# Fitting a minibinder to the strands of a CheW-like domain

The site on this CheW-like domain-containing protein posed a mixed chemical problem. Its strands and a neighbouring helix presented valines and isoleucines among arginines, acidic side chains and exposed backbone, so a binder had to cover nonpolar surface while accommodating the polar groups around it.

Target sequence: MANAGGLNKKAKVENDDLLKLVTFQLGEELYGVEIMDVDQIVRVQDVRPIPNAPYYVEGIFNLRSEIIPVISLHKRFHIKKASLDEGDEFLGGFIIIKVENNKIGIIIDRVARVVDVKKEEIQPPPQMIAGIGAEYINGVARRDPGYLIILDIHRLFNPKELQKITNL

Starting minibinder, 71 residues: MSSYELLDEEALKKLIEENADDVEVELYENDKNVFIQVIKDDEVIGFAFVDKEEFKKLGLDGDKVRIRKVR

A model of the two together, with the target as the first chain:
């Protein structure tokens, strides 16, 4: 499909056989969530710790007059943070996702990129990958080398989990 | 610009202006927001995230830089 100058050649928007993912790094692996579930992406910010919160809840921060809980999947799933050769904390950030009318920030080691993945390329997850059980994973897509692990945020943050995180 | 830094509007515009002949700007959308990634030699060199109203104010000009809208 050749074109000159790009977008004005009626380049066809990819059809609904594609899954559009925001991808990011947690530890040594690449993860993705669907773009429709992303509310905001922000740089690392200070969070206010909350006494007696679950251990994986780092705290809360204020984003445009909204109080958003911030959680560490590193702590929840015992994932070692990426080896930051630069020691540069500014490569990380929070991805704010929308789940059941709630907003939750997930700490990430770095944003990678937004990608299209053909649904036919998505394989069932193994029973366990990166310390995460298959019940929290929609699927995996091959990347050479390695895998993109597609998270199921609705199972990751089921109603009981949301209650623990959002009623702090 | 050696890292995948989340860019604000001014930094995004500057990155695009400085590299316009060498980059493609990819646009992804969800219901409220636009994800903007600046691609040079198959690598992301800049990434920005704005709501659709703020995106309209950016006024990215497809005549000055190659823009690919991914729906």
């Amino acid at each position: 499909m050749a074109n000159a100058g790009g977008l004005n050649k009626k380049a066809k928007v990819e059809n609904d056989d594609l899954l559009k993912l925001v991808t990011f790094q947690l530890g040594e692996e690449l993860y993705g969530v669907e773009i429709m579930d992303v509310d905001q992406i922000v740089r690392v910010q200070d969070v206010r710790p909350i006494p007696n919160a679950p251990y994986y809840v780092e705290g809360i921060f204020n984003l445009r007059s909204e109080i958003i809980p911030v959680i560490s999947l590193h702590k929840r799933f015992h994932i070692k943070k990426a080896s930051l050769d630069e020691g540069d904390e500014f490569l990380g950030g929070f991805i704010i996702i929308k789940v059941e009318n709630n907003k939750i920030g997930i700490i990430i080691d770095r944003v990678a990129r937004v990608v299209d993945v053909k649904k036919e390329e998505i394989q069932p997850p193994p029973q366990m990958i990166a310390g995460i059980g298959a019940e929290y994973i929609n699927g995996v897509a091959r990347r050479d080398p390695g895998y993109l692990i597609i998270l199921d945020i609705h199972r990751l943050f089921n109603p009981k989990e949301l209650q623990k995180i959002t009623n702090l | 610009m050696s890292s995948y830094e989340l860019l604000d509007e001014e930094a995004l515009k500057k990155l695009i202006e400085e590299n316009a002949d060498d980059v493609e700007v990819e646009l992804y959308e969800n219901d409220k927001n636009v994800f903007i990634q600046v691609i040079k030699d198959d690598e992301v060199i800049g990434f920005a995230f704005v709501d659709k109203e703020e995106f309209k104010k950016l006024g990215l000009d497809g005549d000055k830089v190659r823009i690919r809208k991914v729906r």

Every structure and effect described here came from computational prediction, and none was measured.

At the start, the binder's sheet laid Y28, F35, F47 and F49 across the area around target I41 and V114, while its N-terminal loop ran beside target R43. Each step made one or more swaps in the current lead, meaning the best design up to that point.

## Step 1: V44A and V70M

With V to A at position 44 and V to M at position 70, affinity was predicted to stay put. The smaller alanine still rested against target R113, and methionine, like valine, only grazed target K20 and D116. A new salt bridge from binder E26 to target R113 brought no evident benefit, and the starting design remained the lead.

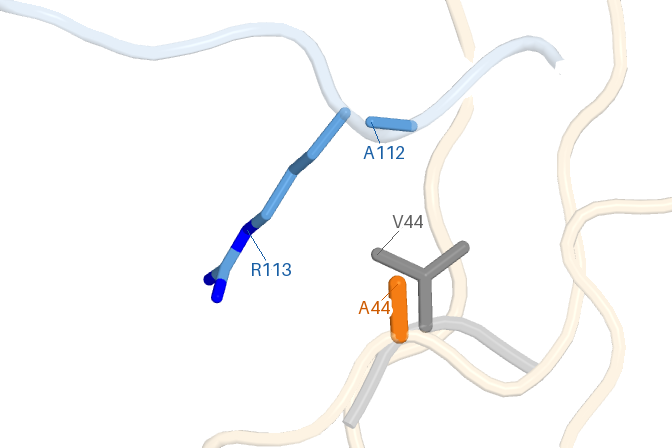
V44A beside target A112 and R113, with the old side chain gray, the new one orange and target residues blue. Each close-up shows one of several predicted models, with close polar atoms joined by dashes; some don't hold up in repeat predictions, and the text doesn't count them.

## Step 2: Y4P, L6F and V44A

Y to P at position 4, L to F at position 6 and V to A at position 44 were predicted to make a better binder, and all three were carried forward. Proline settled against target A112, which tyrosine had hardly reached. Phenylalanine kept leucine's packing with target I41, V42 and R43, and its backbone hydrogen bond to R43.

Binder S3 now met target R110 and binder E26 paired with target R113, while binder E5 lost its salt bridge to target R43 and binder F47 left target V114. A better-seated N-terminal loop was a plausible explanation, though no swap was isolated.

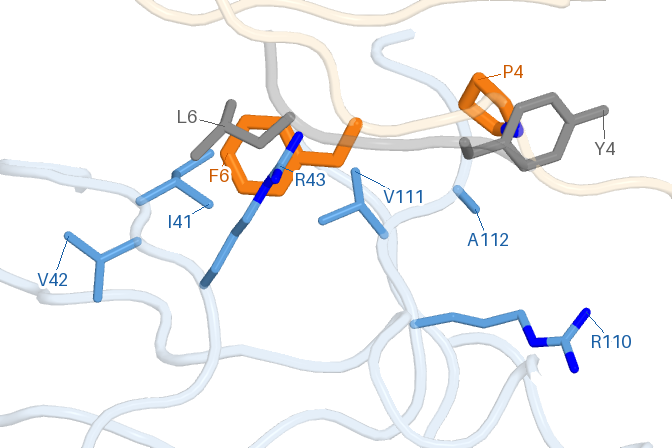
L6F and Y4P with target I41, V42, R43, V111 and A112.

## Step 3: Y28F, F47W and F49N

Y to F at position 28, F to W at position 47 and F to N at position 49 amounted to a large predicted impairment. Without its hydroxyl, residue 28 lost a hydrogen bond to the backbone of target D116, along with packing against target K20 and V115. Tryptophan kept target I41 but lost V111, and asparagine traded packing on target I41 for a bond to its backbone. Binder F35 also left target I41 and V114, suggesting that the whole aromatic cluster had loosened.

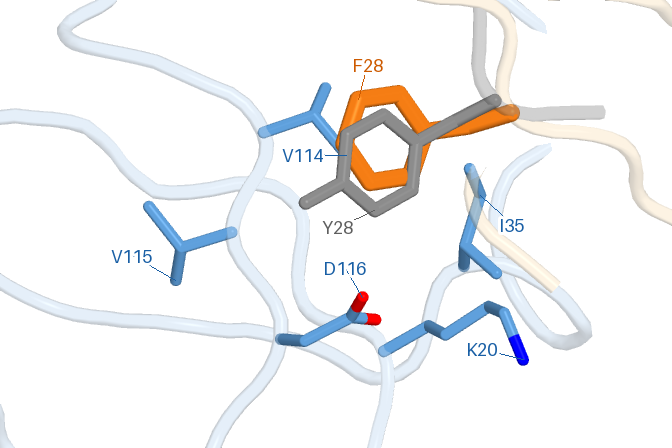
Y28F among target K20, I35, V114, V115 and D116.

## Step 4: F47W

On its own, F to W at position 47 was likely a severe setback. Phenylalanine had lain against target I41 and V111, whereas the tryptophan variant could not be placed reliably on the target. The larger indole presumably did not fit there, which may have contributed to the previous result.

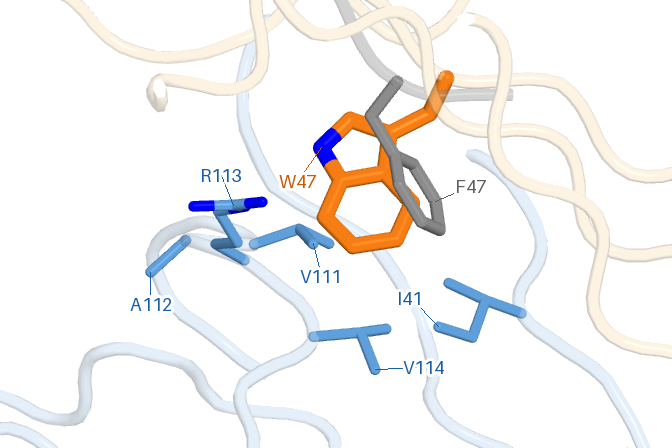
F47W near target I41, V111 and V114.

## Step 5: E29W, I39T and E43R

After E to W at position 29, I to T at position 39 and E to R at position 43, affinity was expected to fall sharply. Binder E29 had only brushed target I35, binder I39 had brushed target R113, and binder E43 had no lasting partner. Yet no convincing complex formed, a result those sparse contacts did not explain.

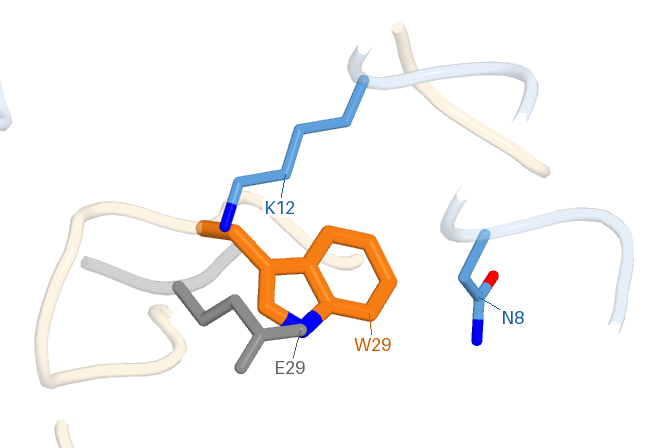
E29W with target N8 and K12.

## Step 6: D8S, F35Y and F49H

Against the current lead, D to S at position 8, F to Y at position 35 and F to H at position 49 were predicted to leave a far poorer binder. Binder F35 had nestled among target V22, I35, V38, I41 and V114, and tyrosine retained only I35 of these. Histidine kept target Q40 and I41 and added a bond to the latter's backbone, while residue 8 stayed at the fringe of target R43.

Binder K32 gained a salt bridge to target D39 but approached the like charge of target K103. The lost nonpolar packing looked the likeliest cost, although the swaps could not be separated.

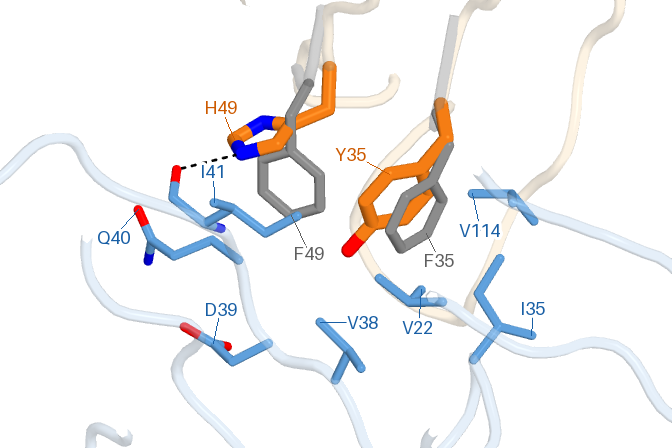
F35Y and F49H with target V22, I35, V38, Q40, I41 and V114.

## Step 7: Y28V, E43W and R71W

For Y to V at position 28, E to W at position 43 and R to W at position 71, the forecast was a major impairment, with no dependable bound arrangement. Valine was probably too short to reproduce tyrosine's packing and could not make its bond to target D116. The other swaps clouded that reading: binder R71 had made a backbone hydrogen bond to target K20, and binder E43, though clear of the target, had also changed.

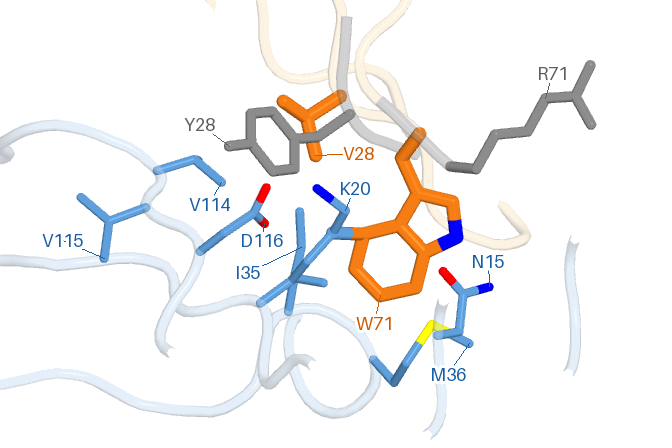
Y28V and R71W with target K20, I35, V114, V115 and D116.

## Step 8: E43T

E to T at position 43 was, by itself, a likely heavy setback. The glutamate, in the binder's third strand, had made no persistent contact with the target, yet without it the binder found no trustworthy position. The contacts offered no reason, and an effect on the binder's own fold was only a guess. Losing this glutamate might also have mattered in steps 5 and 7.

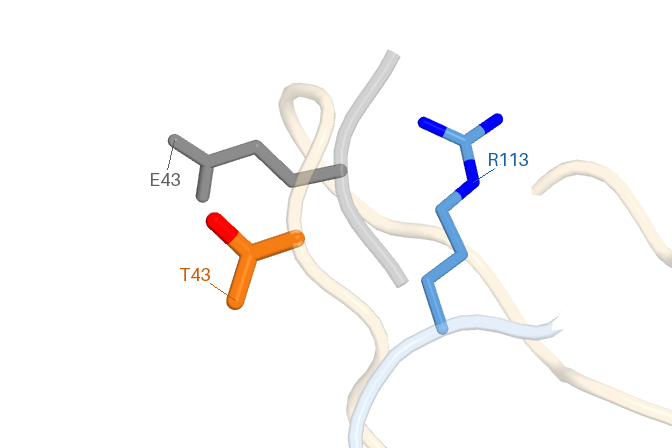
E43T with target R113.

## Step 9: S3V and L7A

Given S to V at position 3 and L to A at position 7, modelled affinity dropped steeply and the binding geometry became uncertain. Serine had lain against target R110, and leucine had scarcely met target R43. Either swap might have unsettled the N-terminal loop, but the contacts could not say which.

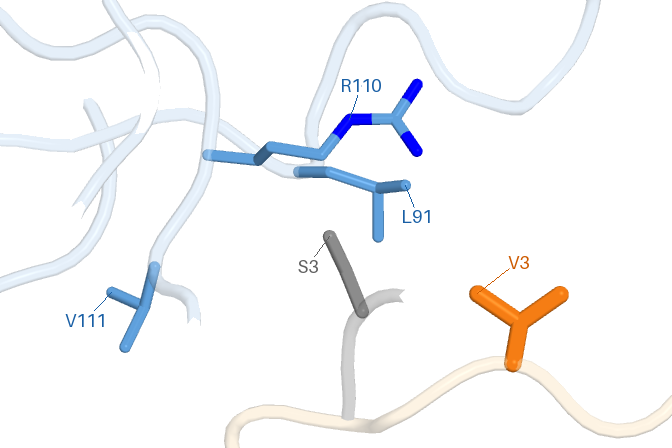
S3V near target L91, R110 and V111, with the variant laid onto the earlier design's pose.

## Step 10: Y28I, N30Y and I39W

Y to I at position 28, N to Y at position 30 and I to W at position 39 were predicted to give a much weaker binder, one with no clear seat on the target. Binder N30 had hydrogen-bonded to the backbone of target I35 and V38, a job suited to a compact amide and probably beyond a tyrosine. Isoleucine removed the ring and hydroxyl of binder Y28, and tryptophan added bulk near target R113. Any of these could have been responsible.

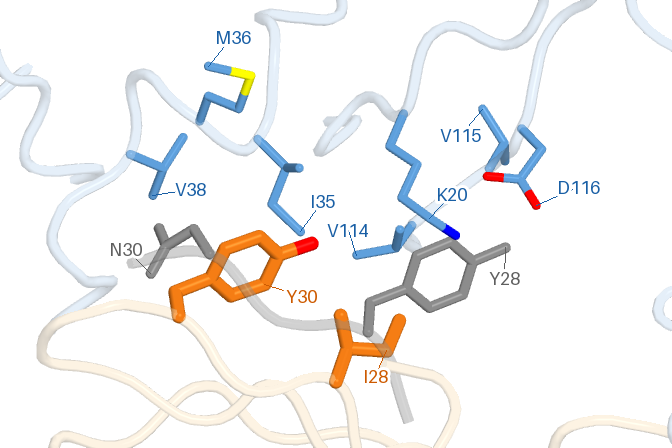
N30Y and Y28I with target K20, I35, M36, V38 and D116.

## Step 11: F35Y

F to Y at position 35, taken alone, registered as a probable impairment. The ring held on to target I41 and V114 but lost target V22, I35 and V38. Nearby, binder N30 and D31 stopped packing against target I35 and M36, respectively. Since only a hydroxyl had been added, this nonpolar patch appeared to be a poor home for a polar group.

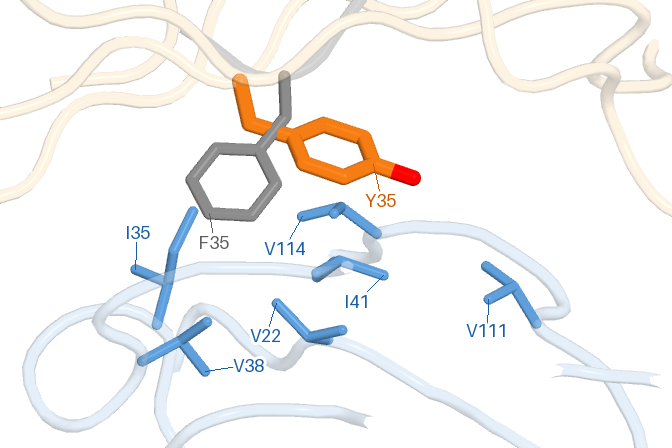
F35Y among target V22, I35, V38, I41 and V114.

## Step 12: F6E

F to E at position 6 was likely a serious setback. Phenylalanine had covered target I41, V42 and R43, and with glutamate no credible complex emerged. A carboxylate might in principle have paired with the arginine, but the position seemed to need nonpolar bulk, which both leucine and phenylalanine had supplied.

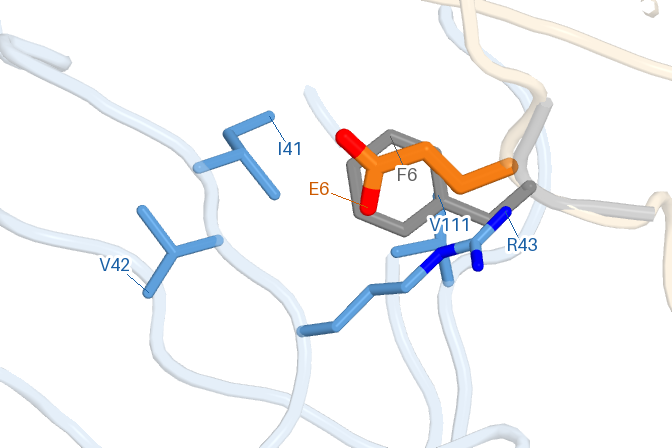
F6E beside target I41, V42, R43 and V111, with the variant laid onto the earlier design's pose.

## Step 13: Y28I and F35M

With Y to I at position 28 and F to M at position 35, affinity was expected to decrease greatly, and the binder's placement was unresolved. Both rings had pressed on target I35 and V114. Their replacements were still hydrophobic, which suggested that shape, or the tyrosine's hydrogen bond, counted as well.

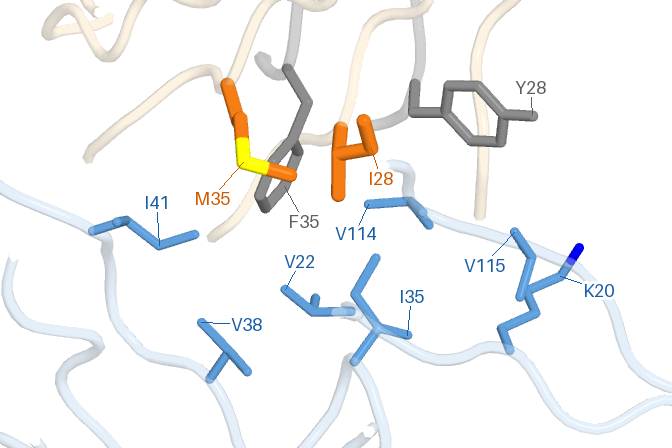
F35M and Y28I with target K20, V22, I35, I41 and V114.

## Step 14: Q37N and K69W

Q to N at position 37 and K to W at position 69 were predicted to leave the design a better binder, and it became the current lead. The shorter amide kept the hydrogen bond to the backbone of target V114 while giving up packing on target R113 and V114. Residue 69 had no stable target contact before or after.

Binder F6 gained target V111 and binder F47 regained target V114, although binder D31 left target M36. Asparagine may have let the sheet sit closer, but an indirect contribution from tryptophan could not be excluded.

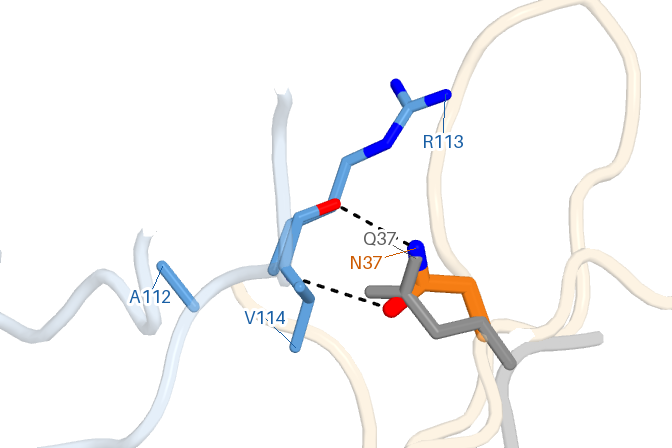
Q37N beside target A112, R113 and V114.

## Step 15: Y28I and F35V

Y to I at position 28 with F to V at position 35 came out as a large computed impairment. Isoleucine reached only target K20 and I35, and valine only target I35, so neither covered target V114. The binder shifted: its E5 took over the salt bridge to target R113 from its E26, and its P4 left target A112. Short, branched side chains apparently could not fill the space the rings had occupied.

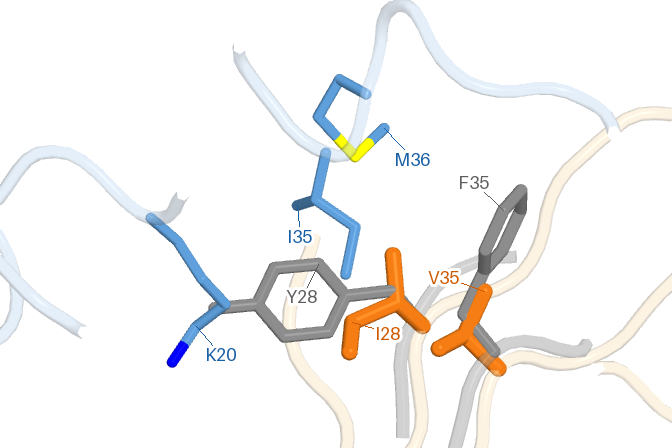
Y28I and F35V near target K20, I35 and M36, with the old binder laid onto the new pose.

## Step 16: V70M

V to M at position 70 was likely an improvement, and it joined the lead. Valine had only skimmed target K20 and D116, whereas residue 70 now made a backbone hydrogen bond to that lysine. Binder Y28 added packing on target I35 and D116, and binder N37 on target R113, while binder F35 lost target V22 and binder F47 lost target V114.

Methionine seemed to act by repositioning the C-terminal tail. Alongside V44A in step 1 it had made no appreciable difference, so its value probably depended on the swaps accumulated since.

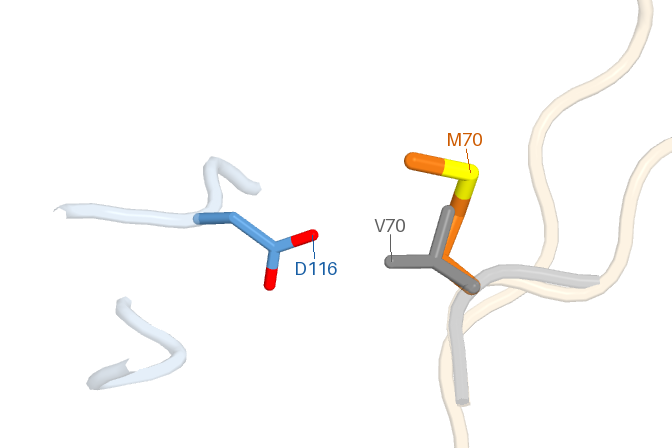
V70M beside target D116.

## Step 17: E5V, N37Q and D42G

Following E to V at position 5, N to Q at position 37 and D to G at position 42, predicted affinity decreased. Residue 5 had no regular partner in either form, and glycine preserved the backbone bond to target R113. Glutamine kept the bond to target V114 but moved its packing there from target R113. Binder F6 lost target V111, and new contacts from binder M1 to target L30 and binder F35 to target V22 evidently did not make up the difference.

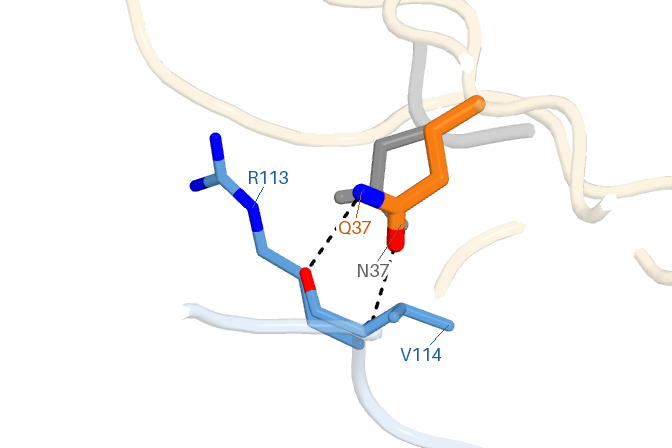
N37Q with target R113 and V114.

## Step 18: E5V and N37Q

E to V at position 5 and N to Q at position 37, with binder D42 retained, were again predicted to make a poorer binder, so the decline did not require glycine. Valine merely grazed target L91, and glutamine behaved as before. Binder N30, D31 and F35 picked up packing, but binder F6 again lost target V111 and binder Y28 lost target I35. This fitted a preference for the shorter amide at position 37, although that position was never changed alone.

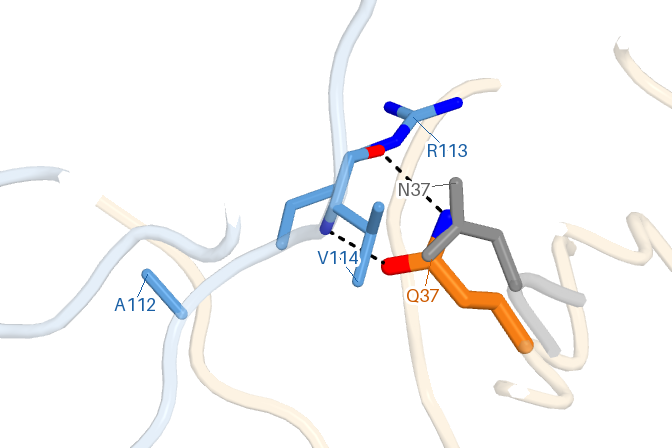
N37Q with target A112, R113 and V114.

## Step 19: S3P

S to P at position 3 was a probable wash, and the lead kept its serine. Proline leaned on target R110 just as serine had, suggesting that this contact did not need the hydroxyl.

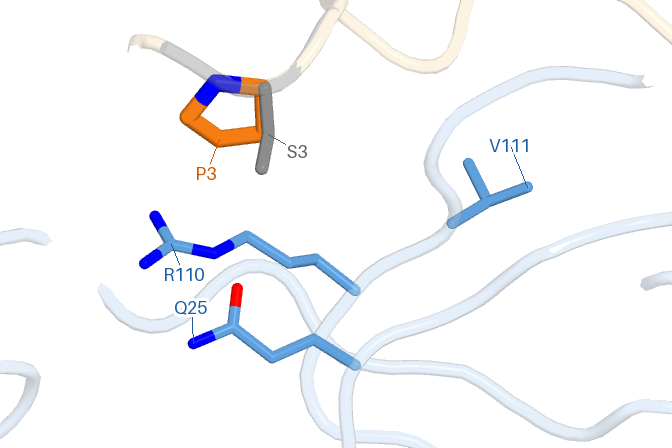
S3P near target Q25, R110 and V111.

## The resulting design

The best design was the one from step 16, carrying Y4P, L6F, Q37N, V44A, K69W and V70M. It was predicted to bind far better than the start, with a confidently modelled interface.

Final sequence: MSSPEFLDEEALKKLIEENADDVEVELYENDKNVFINVIKDDEAIGFAFVDKEEFKKLGLDGDKVRIRWMR

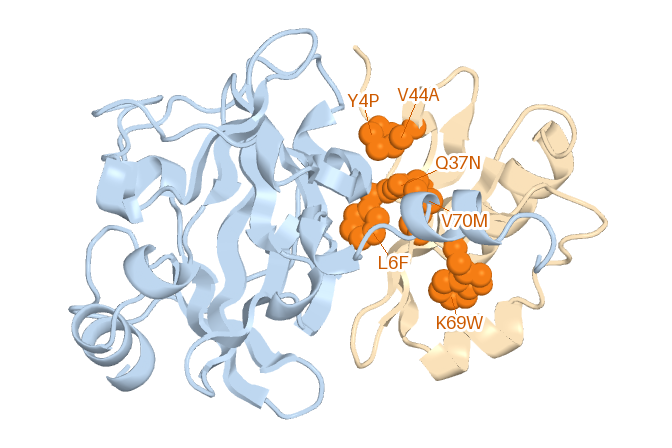
The whole final complex, with the target pale blue, the binder pale orange and side chains that differ from the start as orange spheres.

## What this target wants from a binder

The predictions favored closely fitted aromatic rings over the target's nonpolar centre. Binder F35 covered target I35, V38, I41 and V114, with binder F47, F49 and F6 also gathered around target I41. Binder Y28 combined broad packing with a hydrogen bond to the backbone of target D116.

Around that centre, they favored compact amides that met exposed backbone: binder N30 with target I35 and V38, binder N33 with target D39, and binder N37 with target V114. At the rim, the preferred design set its P4 against target A112, paired its E26 with target R113, and bonded the backbone of its M70 to target K20.

The clearest things to avoid in the binder, by prediction, were a hydroxyl at position 35, a larger ring at 47 and a negative charge at 6. Every variant that replaced binder Y28 or F49 also fared much worse, though always in company with other swaps. The predictions likewise favored keeping binder E43, even though it had no steady hold on the target.